Scientist: The target is 3-dehydroquinate dehydratase 2: MTRTVLVLNGPNLNLLGTREPQTYGRRTLGEIADECAAFAETRGFAVDFRQTNQEGQLLDWIHQARGRVAGIVINPAAWTHTSVALRDALAAVELPVVEVHLSNVHQREAFRHHSYVSPVALGVICGFGSLGYRLALEHFAERFEAAA

The starting minibinder is: GKKKRKVPSAKKDKNGNFYYGFDEDKDEDYQKQRKEMFEELFKAQEQARFLSEEDVKKIMDKLKKKYPKVYKKYKNVAESFKREFLEIAKENQ

Here is the predicted structure of the unmutated complex.
């Protein structure tokens, strides 16, 4: 049975590769998604990769993940710093969660230094651009391989 | 004239939400070639700090020749890897 990891992306990430390359890199979100799907394929699992600018949609996708996926990789973007609802949704579904940020949020504005997501995540990967998604998926690949 | 750059496939629903992933798969040979090409790209990425600019160009030309259909389909991703490797190689000159 092929396990699936849900990779969720919050607001404005659909604009990657068109803005602020010094901060976010030059890869589009679609290029990151293809890299993630390809990596999962080489390691024997699947990726379900999504992005929304609607917070309610993100919550619904998280709710629907229970019983369907083996884990969540999430780049919550701005909602990292603002959304108790996101934290509560992630806690409620009791799936392993890895939080990812393209930039090192700790080097940026003070309002980016706090995460509502990190207390319910297995770990946080920030500051490595698109590699952060691959590092998160490496964790799940090793987890699945250890359970085999 | 210049061609517009194709963005890798993404499906947008009527509410503006994006779903990404591989298109419905081709035959088994295509899927095998896709897996093989990306395995080579990931190996190169792990060793990128040891690659010269010449090494990068050789690797990418080999992949394009060996996997022409897959490379064409995923050209934006492959070229993104190439740019990353060349930037690393230039820093190590």
């Amino acid at each position: 049975m092929t396990r699936t990891v849900l990779v969720l992306n919050g607001p404005n990430l659909n604009l990657l590769g068109t803005r602020e390359p010094q901060t976010y890199g030059r890869r589009t979100l679609g290029e990151i998604a293809d890299e993630c799907a390809a990596f999962a394929e080489t390691r024997g699992f699947a990726v379900d990769f999504r992005q929304t600018n609607q917070e309610g949609q993100l919550l619904d996708w998280i709710h629907q993940a229970r019983g369907r996926v083996a884990g969540i990789v999430i780049n919550p973007a701005a909602w990292t710093h603002t959304s108790v609802a996101l934290r509560d949704a992630l806690a409620a579904v009791e799936l392993p969660v890895v939080e990812v940020h393209l930039s090192n949020v700790h080097q940026r504005e003070a309002f980016r230094h706090h995460s509502y997501v990190s207390p319910v995540a297995l770990g946080v990967i920030c500051g490595f651009g698109s590699l952060g998604y691959r590092l998160a998926l490496e964790h799940f690949a090793e987890r699945f391989e250890a359970a085999a | 004239g210049k061609k517009k750059r194709k963005v890798p496939s993404a499906k947008k629903d009527k509410n503006g939400n994006f779903y990404y992933g591989f298109d419905e798969d081709k035959d088994e040979d295509y899927q095998k070639q896709r897996k093989e090409m990306f395995e080579e790209l990931f190996k190169a990425q792990e060793q990128a700090r040891f690659l010269s600019e010449e090494d990068v160009k050789k690797i990418m030309d080999k992949l394009k020749k060996k996997y022409p259909k897959v490379y064409k389909k995923y050209k934006n991703v492959a070229e993104s890897f190439k740019r990353e490797f060349l930037e690393i190689a230039k820093e190590n000159q």

Every structure and binding outcome here is computed, and none is measured.

The first mutant changes binder N to F at position 17 and F to L at 42. N17 hydrogen-bonds to target T52, Q54 and Q57 and touches W61, while F42 lies against target E35, A38, F39, T42 and R134. Does the pair improve binding?

Colleague: No, predicted binding is far worse, and no reliable pose emerges. Phenylalanine cannot make asparagine's side-chain hydrogen bonds, and leucine covers less surface than a ring, so either could be responsible.

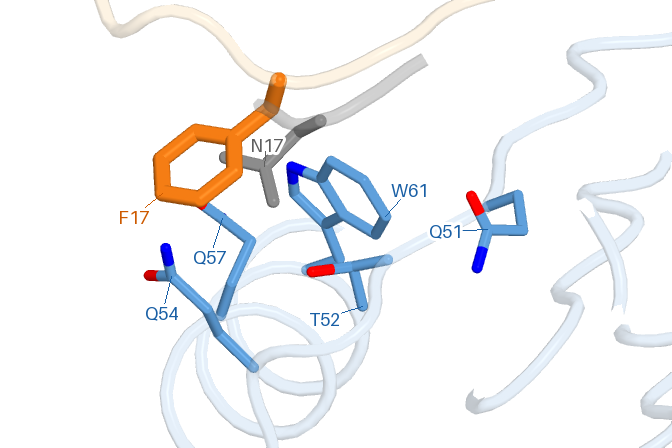
Binder N to F at position 17 near target T52, Q54, Q57 and W61, with the old side chain gray, the new one orange and target residues blue. Dashes in these pictures mark polar contacts in a single prediction; the text goes by what most predictions agree on, which may be fewer bonds.

Scientist: Binder R34 forms a salt bridge with target E41, and V77 touches target E31 and D34. Would R to M at position 34 and V to I at 77 hurt?

Colleague: Yes, they're predicted to hurt badly. M34 only grazes target D34, and I77 keeps only target E31. Binder F22 and N76 lose contacts too. The missing salt bridge plausibly contributes.

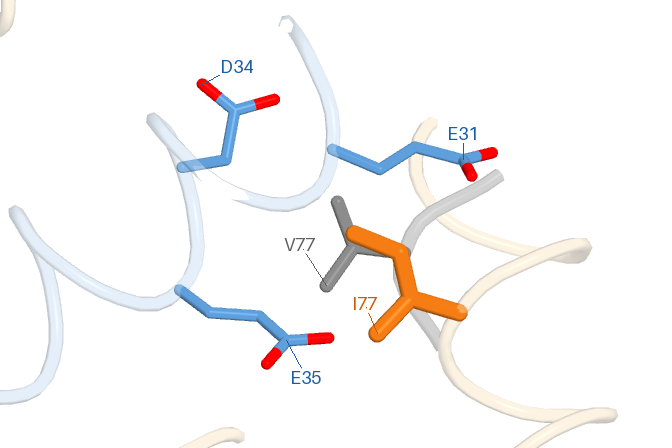
Binder V to I at position 77, near target E31, D34 and E35.

Scientist: Binder S80 hydrogen-bonds to target R27, and F81 rests on target E35. Do S to T at position 80 and F to R at 81 favour binding or disfavour it?

Colleague: They strongly disfavour it in the prediction. The binder's placement becomes uncertain, so contacts can't tell us why.

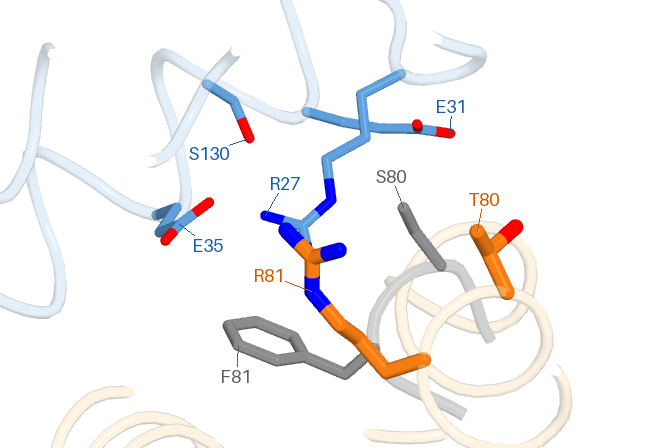
Binder S to T at position 80 and F to R at 81, overlaid on the earlier pose beside target R27, E31 and E35.

Scientist: What about F to T at both positions 38 and 81? These binder rings touch target A38 and E35, respectively. Does binding go up?

Colleague: No, it's expected to fall sharply, with no dependable pose. Threonine is small and less suited to helices, so both packing and fold may suffer.

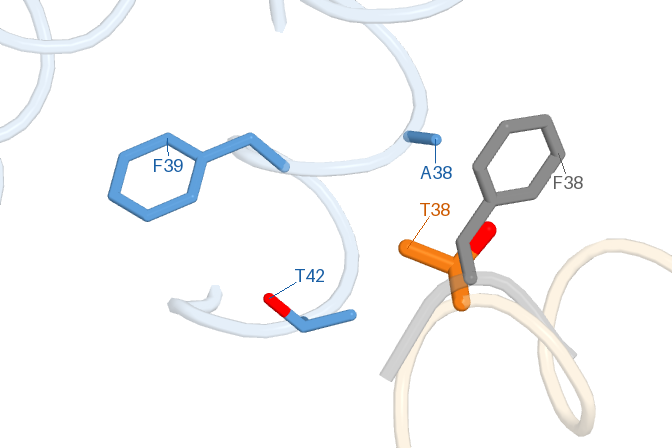
Binder F to T at position 38, near target A38, F39 and T42.

Scientist: Would F to L at position 38 and Y to N at 74 hurt? The old binder rings sit against target A38 and D34, respectively.

Colleague: Yes, a large loss is predicted, again without a trustworthy pose. Ring-sized packing may matter here, though neither mutation appears alone.

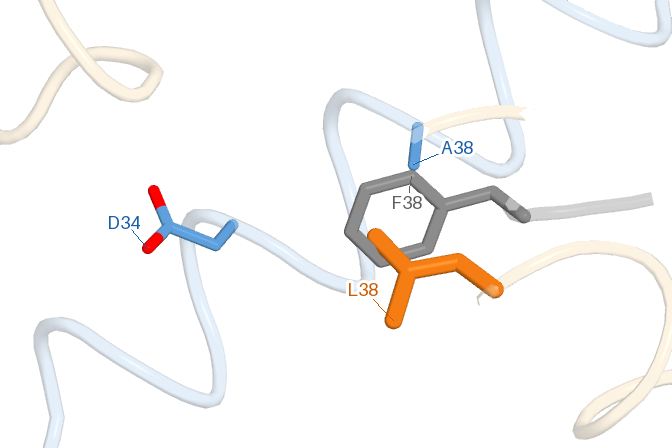
Binder F to L at position 38, near target D34 and A38.

Scientist: In a binder loop, G21 has no stable target contact, while F22 covers target A37 and A38. Do G to E at position 21 and F to E at 22 favour binding?

Colleague: They're predicted to disfavour it heavily. E21 finds no steady partner, E22 just brushes target A37, and binder N76 leaves target E31. Glutamates probably suit these alanines and their acidic neighbours poorly.

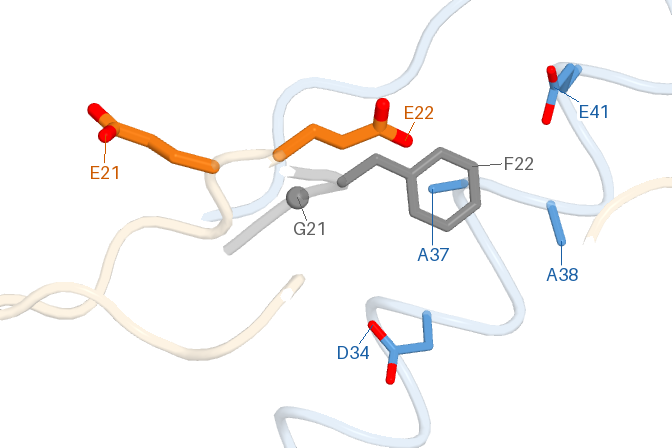
Binder G to E at position 21 and F to E at 22, near target D34, A37, A38 and E41.

Scientist: Next come N to L at position 15, Y to L at 20, K to T at 35 and N to H at 76. Binder N15 makes a backbone hydrogen bond to target Q54. Y20 covers target L29, G30, A33 and F49, while K35 and N76 touch target T42 and E31, respectively. Does this bind better?

Colleague: No, computed binding is much worse. L20 keeps the backbone pairing with target F49 but packs only against A33. L15 and T35 hardly reach the target, H76 still touches target E31, and binder N17 loses its bond to target Q54. Thinner contact along the binder's strand is a likely cause.

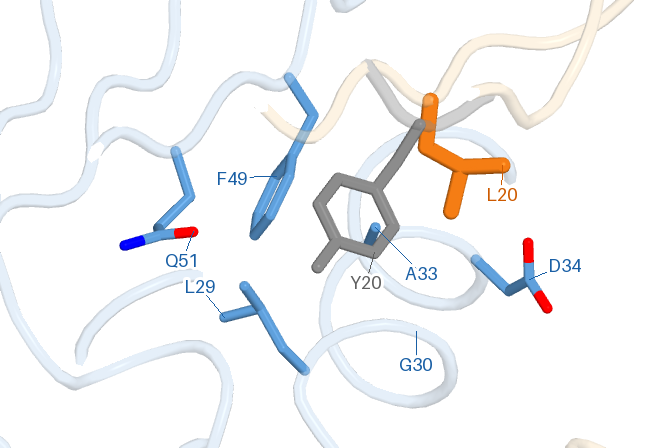
Binder Y to L at position 20, near target L29, G30, A33 and F49.

Scientist: Take P to K at position 8, F to V at 18, F to E at 22 and V to I at 77. Binder P8 grazes target G30 and D34, and F18 lies against target N14 and Q51. F22 covers target A37 and A38, and V77 meets target E31 and D34. Would this hurt?

Colleague: Yes, it's predicted to hurt greatly. K8 and E22 have no lasting contacts, and V18 retains only backbone pairing with target Q51. I77 touches target R27, E31 and E35, but that apparently cannot offset losing the rings.

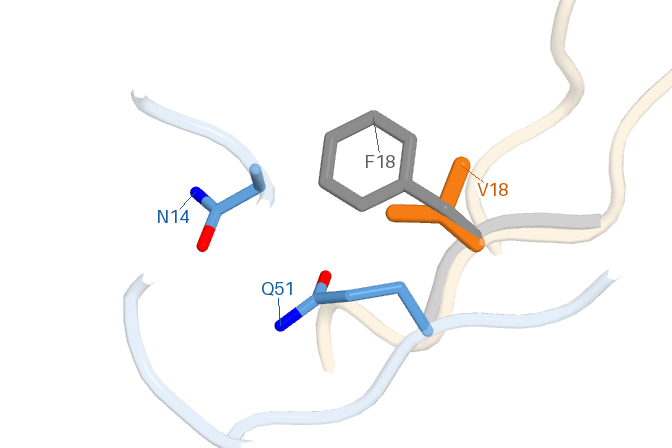
Binder F to V at position 18, near target N14 and Q51.

Scientist: Now take N to Q at position 15, G to Y at 21, F to W at 22 and N to Q at 76. Binder N15 has its backbone bond to target Q54, and G21 has no steady partner. F22 covers target A37 and A38, and N76 touches target E31. Favourable or unfavourable?

Colleague: Favourable, by prediction, and this mutant becomes the baseline. W22 keeps both alanine contacts, adds target D34 and hydrogen-bonds to target E41. Q15 and Q76 preserve the old contacts, and Y21 makes no stable one. Binder Y19 gains a hydrogen bond to target W61, and binder R83 a salt bridge to target E31. Tryptophan's broad ring and NH donor plausibly suit alanines bordered by acids, though its contribution isn't isolated.

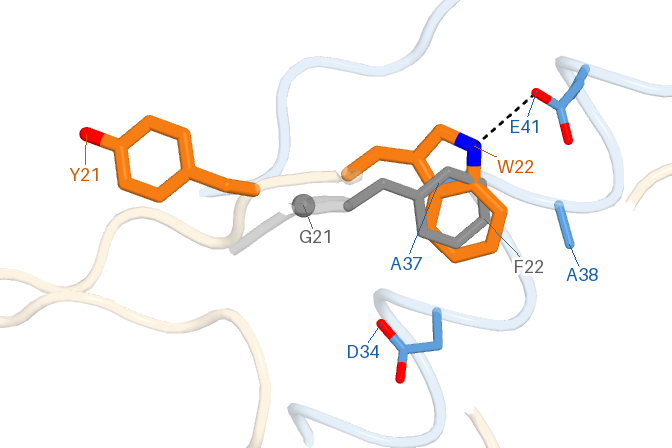
Binder G to Y at position 21 and F to W at 22, near target D34, A37, A38 and E41.

Scientist: On this baseline, binder V7 grazes target G30, and V77 touches target E31, D34 and E35. Do V to E at position 7 and V to N at 77 improve binding?

Colleague: Yes, predicted binding goes up, and both join the baseline. E7 brushes target T28, and N77 only skims those acids. Binder S80 switches its hydrogen bond from target R27 to E31, while binder R83 loses its salt bridge. A neutral polar residue may suit that acidic patch better than valine, but the contacts don't clearly explain the gain.

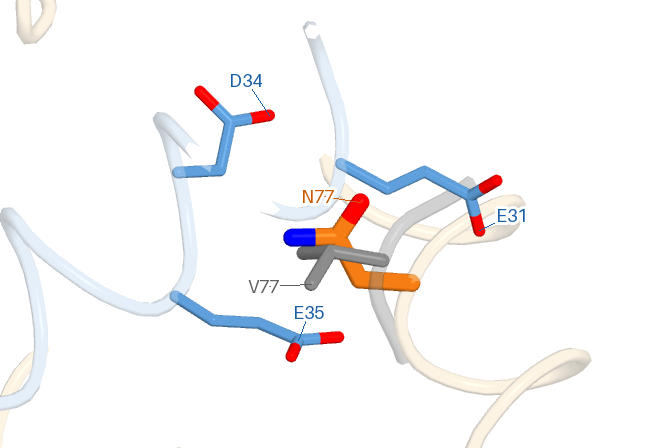
Binder V to N at position 77, near target E31, D34 and E35.

Scientist: Binder S80 now touches target R27 and bonds to E31, while binder R83 sits near the similarly charged target R26. Would S to D at position 80 and R to P at 83 hurt?

Colleague: Yes, the expected loss is large. D80 gains a salt bridge to target R27 but lies close to negative E31, and P83 rests against target R26. Repulsion, or proline disturbing the binder's helix, may outweigh the new bridge.

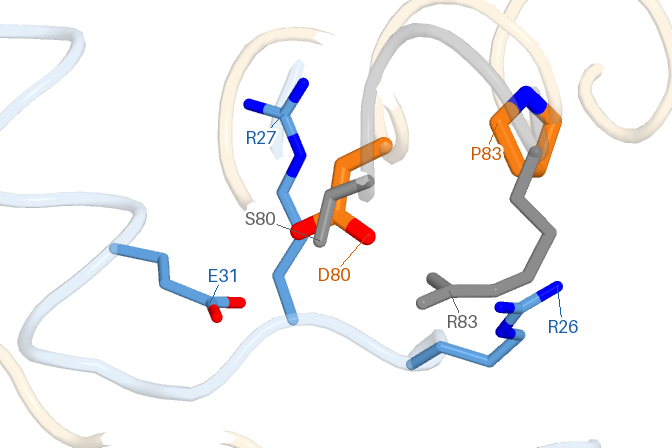
Binder S to D at position 80 and R to P at 83, near target R26, R27 and E31.

Scientist: Binder F42 contacts target A38, F39 and R134, and N77 skims target E31, D34 and E35. Do F to H at position 42 and N to K at 77 favour binding or disfavour it?

Colleague: They're predicted to disfavour it strongly, leaving no convincing pose. Histidine may be too polar for that site, although the lysine could also contribute.

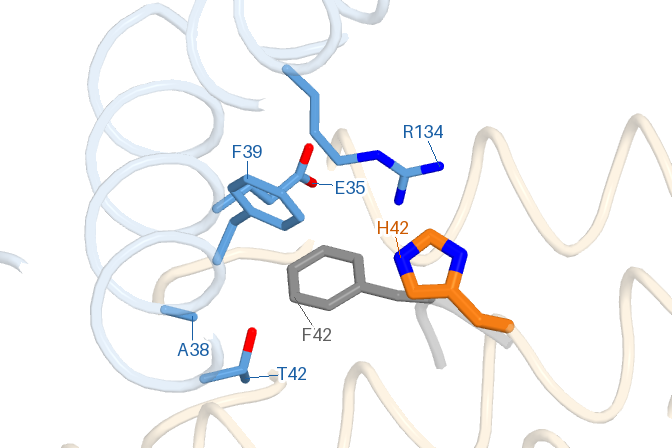
Binder F to H at position 42, overlaid on the earlier pose beside target A38, F39, T42 and R134.

Scientist: Binder R34 and E84 form salt bridges with target E41 and R27, respectively. Do R to S at position 34 and E to S at 84 make it bind better?

Colleague: No, modelled binding drops steeply. Neither serine holds a target contact. Binder R83 no longer sits near target R26, but losing the bridges probably matters more.

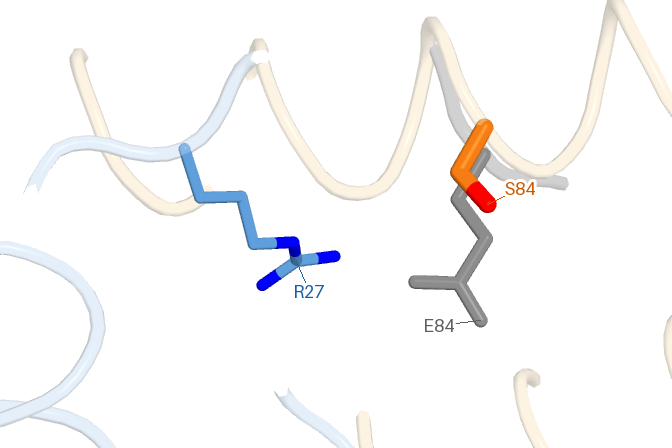
Binder E to S at position 84, near target R27.

Scientist: Consider N to D at position 17 with three reversions: E to V at 7, Q to N at 76 and N to V at 77. Binder N17 bonds to target T52, Q54 and Q57. E7 brushes target T28, Q76 touches target E31, and N77 skims the acidic patch. Would this hurt?

Colleague: Yes, it's predicted to hurt considerably. D17 keeps only the bond to target T52 and packing against W61, and binder Q15 loses its bond to target Q54. V7 has no steady contact, N76 touches target E31, and V77 meets target E31 and D34. Aspartate lacks asparagine's side-chain donor, which may weaken the network, but the reversions could matter too.

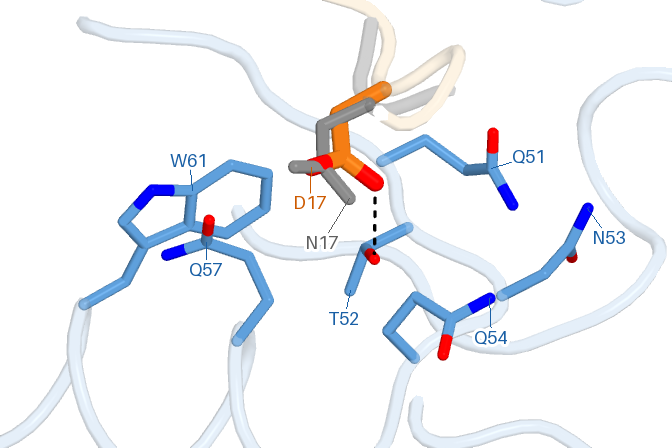
Binder N to D at position 17, near target T52, Q54, Q57 and W61.

Scientist: What about S to R at position 9, N to D at 17, F to I at 42 and E to Q at 84? Binder S9 hydrogen-bonds to target D34, and N17 to target T52, Q54 and Q57. F42 contacts target A38, F39 and R134, and E84 pairs with target R27. Is binding favoured?

Colleague: It's strongly disfavoured in the prediction, and the binder sits differently. R9 has no stable partner, and D17 bridges to target R26. I42 meets target L29, G30, A33 and F49, and Q84 meets target R50 and W61. Altering several anchors together probably undermines the earlier arrangement.

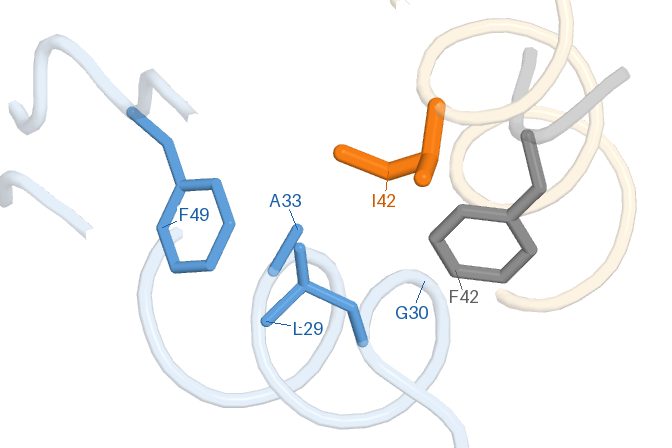
Binder F to I at position 42, with the old binder overlaid on the new pose beside target L29, G30, A33 and F49.

Scientist: Which design comes out best overall?

Colleague: The baseline carrying E7, Q15, Y21, W22, Q76 and N77. Its interface is confidently modelled, and it's predicted to bind far better than the start: GKKKRKEPSAKKDKQGNFYYYWDEDKDEDYQKQRKEMFEELFKAQEQARFLSEEDVKKIMDKLKKKYPKVYKKYKQNAESFKREFLEIAKENQ

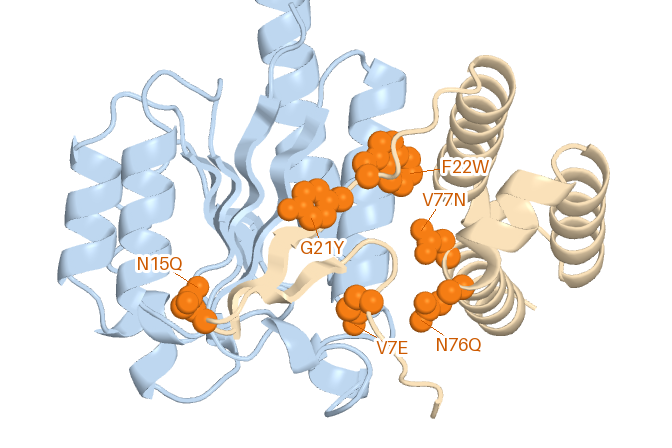
The whole final complex, with the target pale blue, the binder pale orange and side chains that differ from the start as orange spheres.

Scientist: So what does this target want from a binder?

Colleague: The mutations come in groups, so individual preferences are inferences. The predictions favour a strand whose F18 and Y20 pair backbones with target Q51 and F49 and add aromatic packing, with an amide at binder position 17 bonding to target T52, Q54 and Q57.

Along the target's helix, they favour binder rings W22, F38, F42, Y74 and F81, with neutral polar Q76, N77 and S80 near target E31. They also favour salt bridges from binder R34 to target E41 and from binder E84 to target R27.

They argue against shrinking those rings, removing those bridges, putting proline in the contacting helix, or placing acids at binder positions 17, 22 and 80.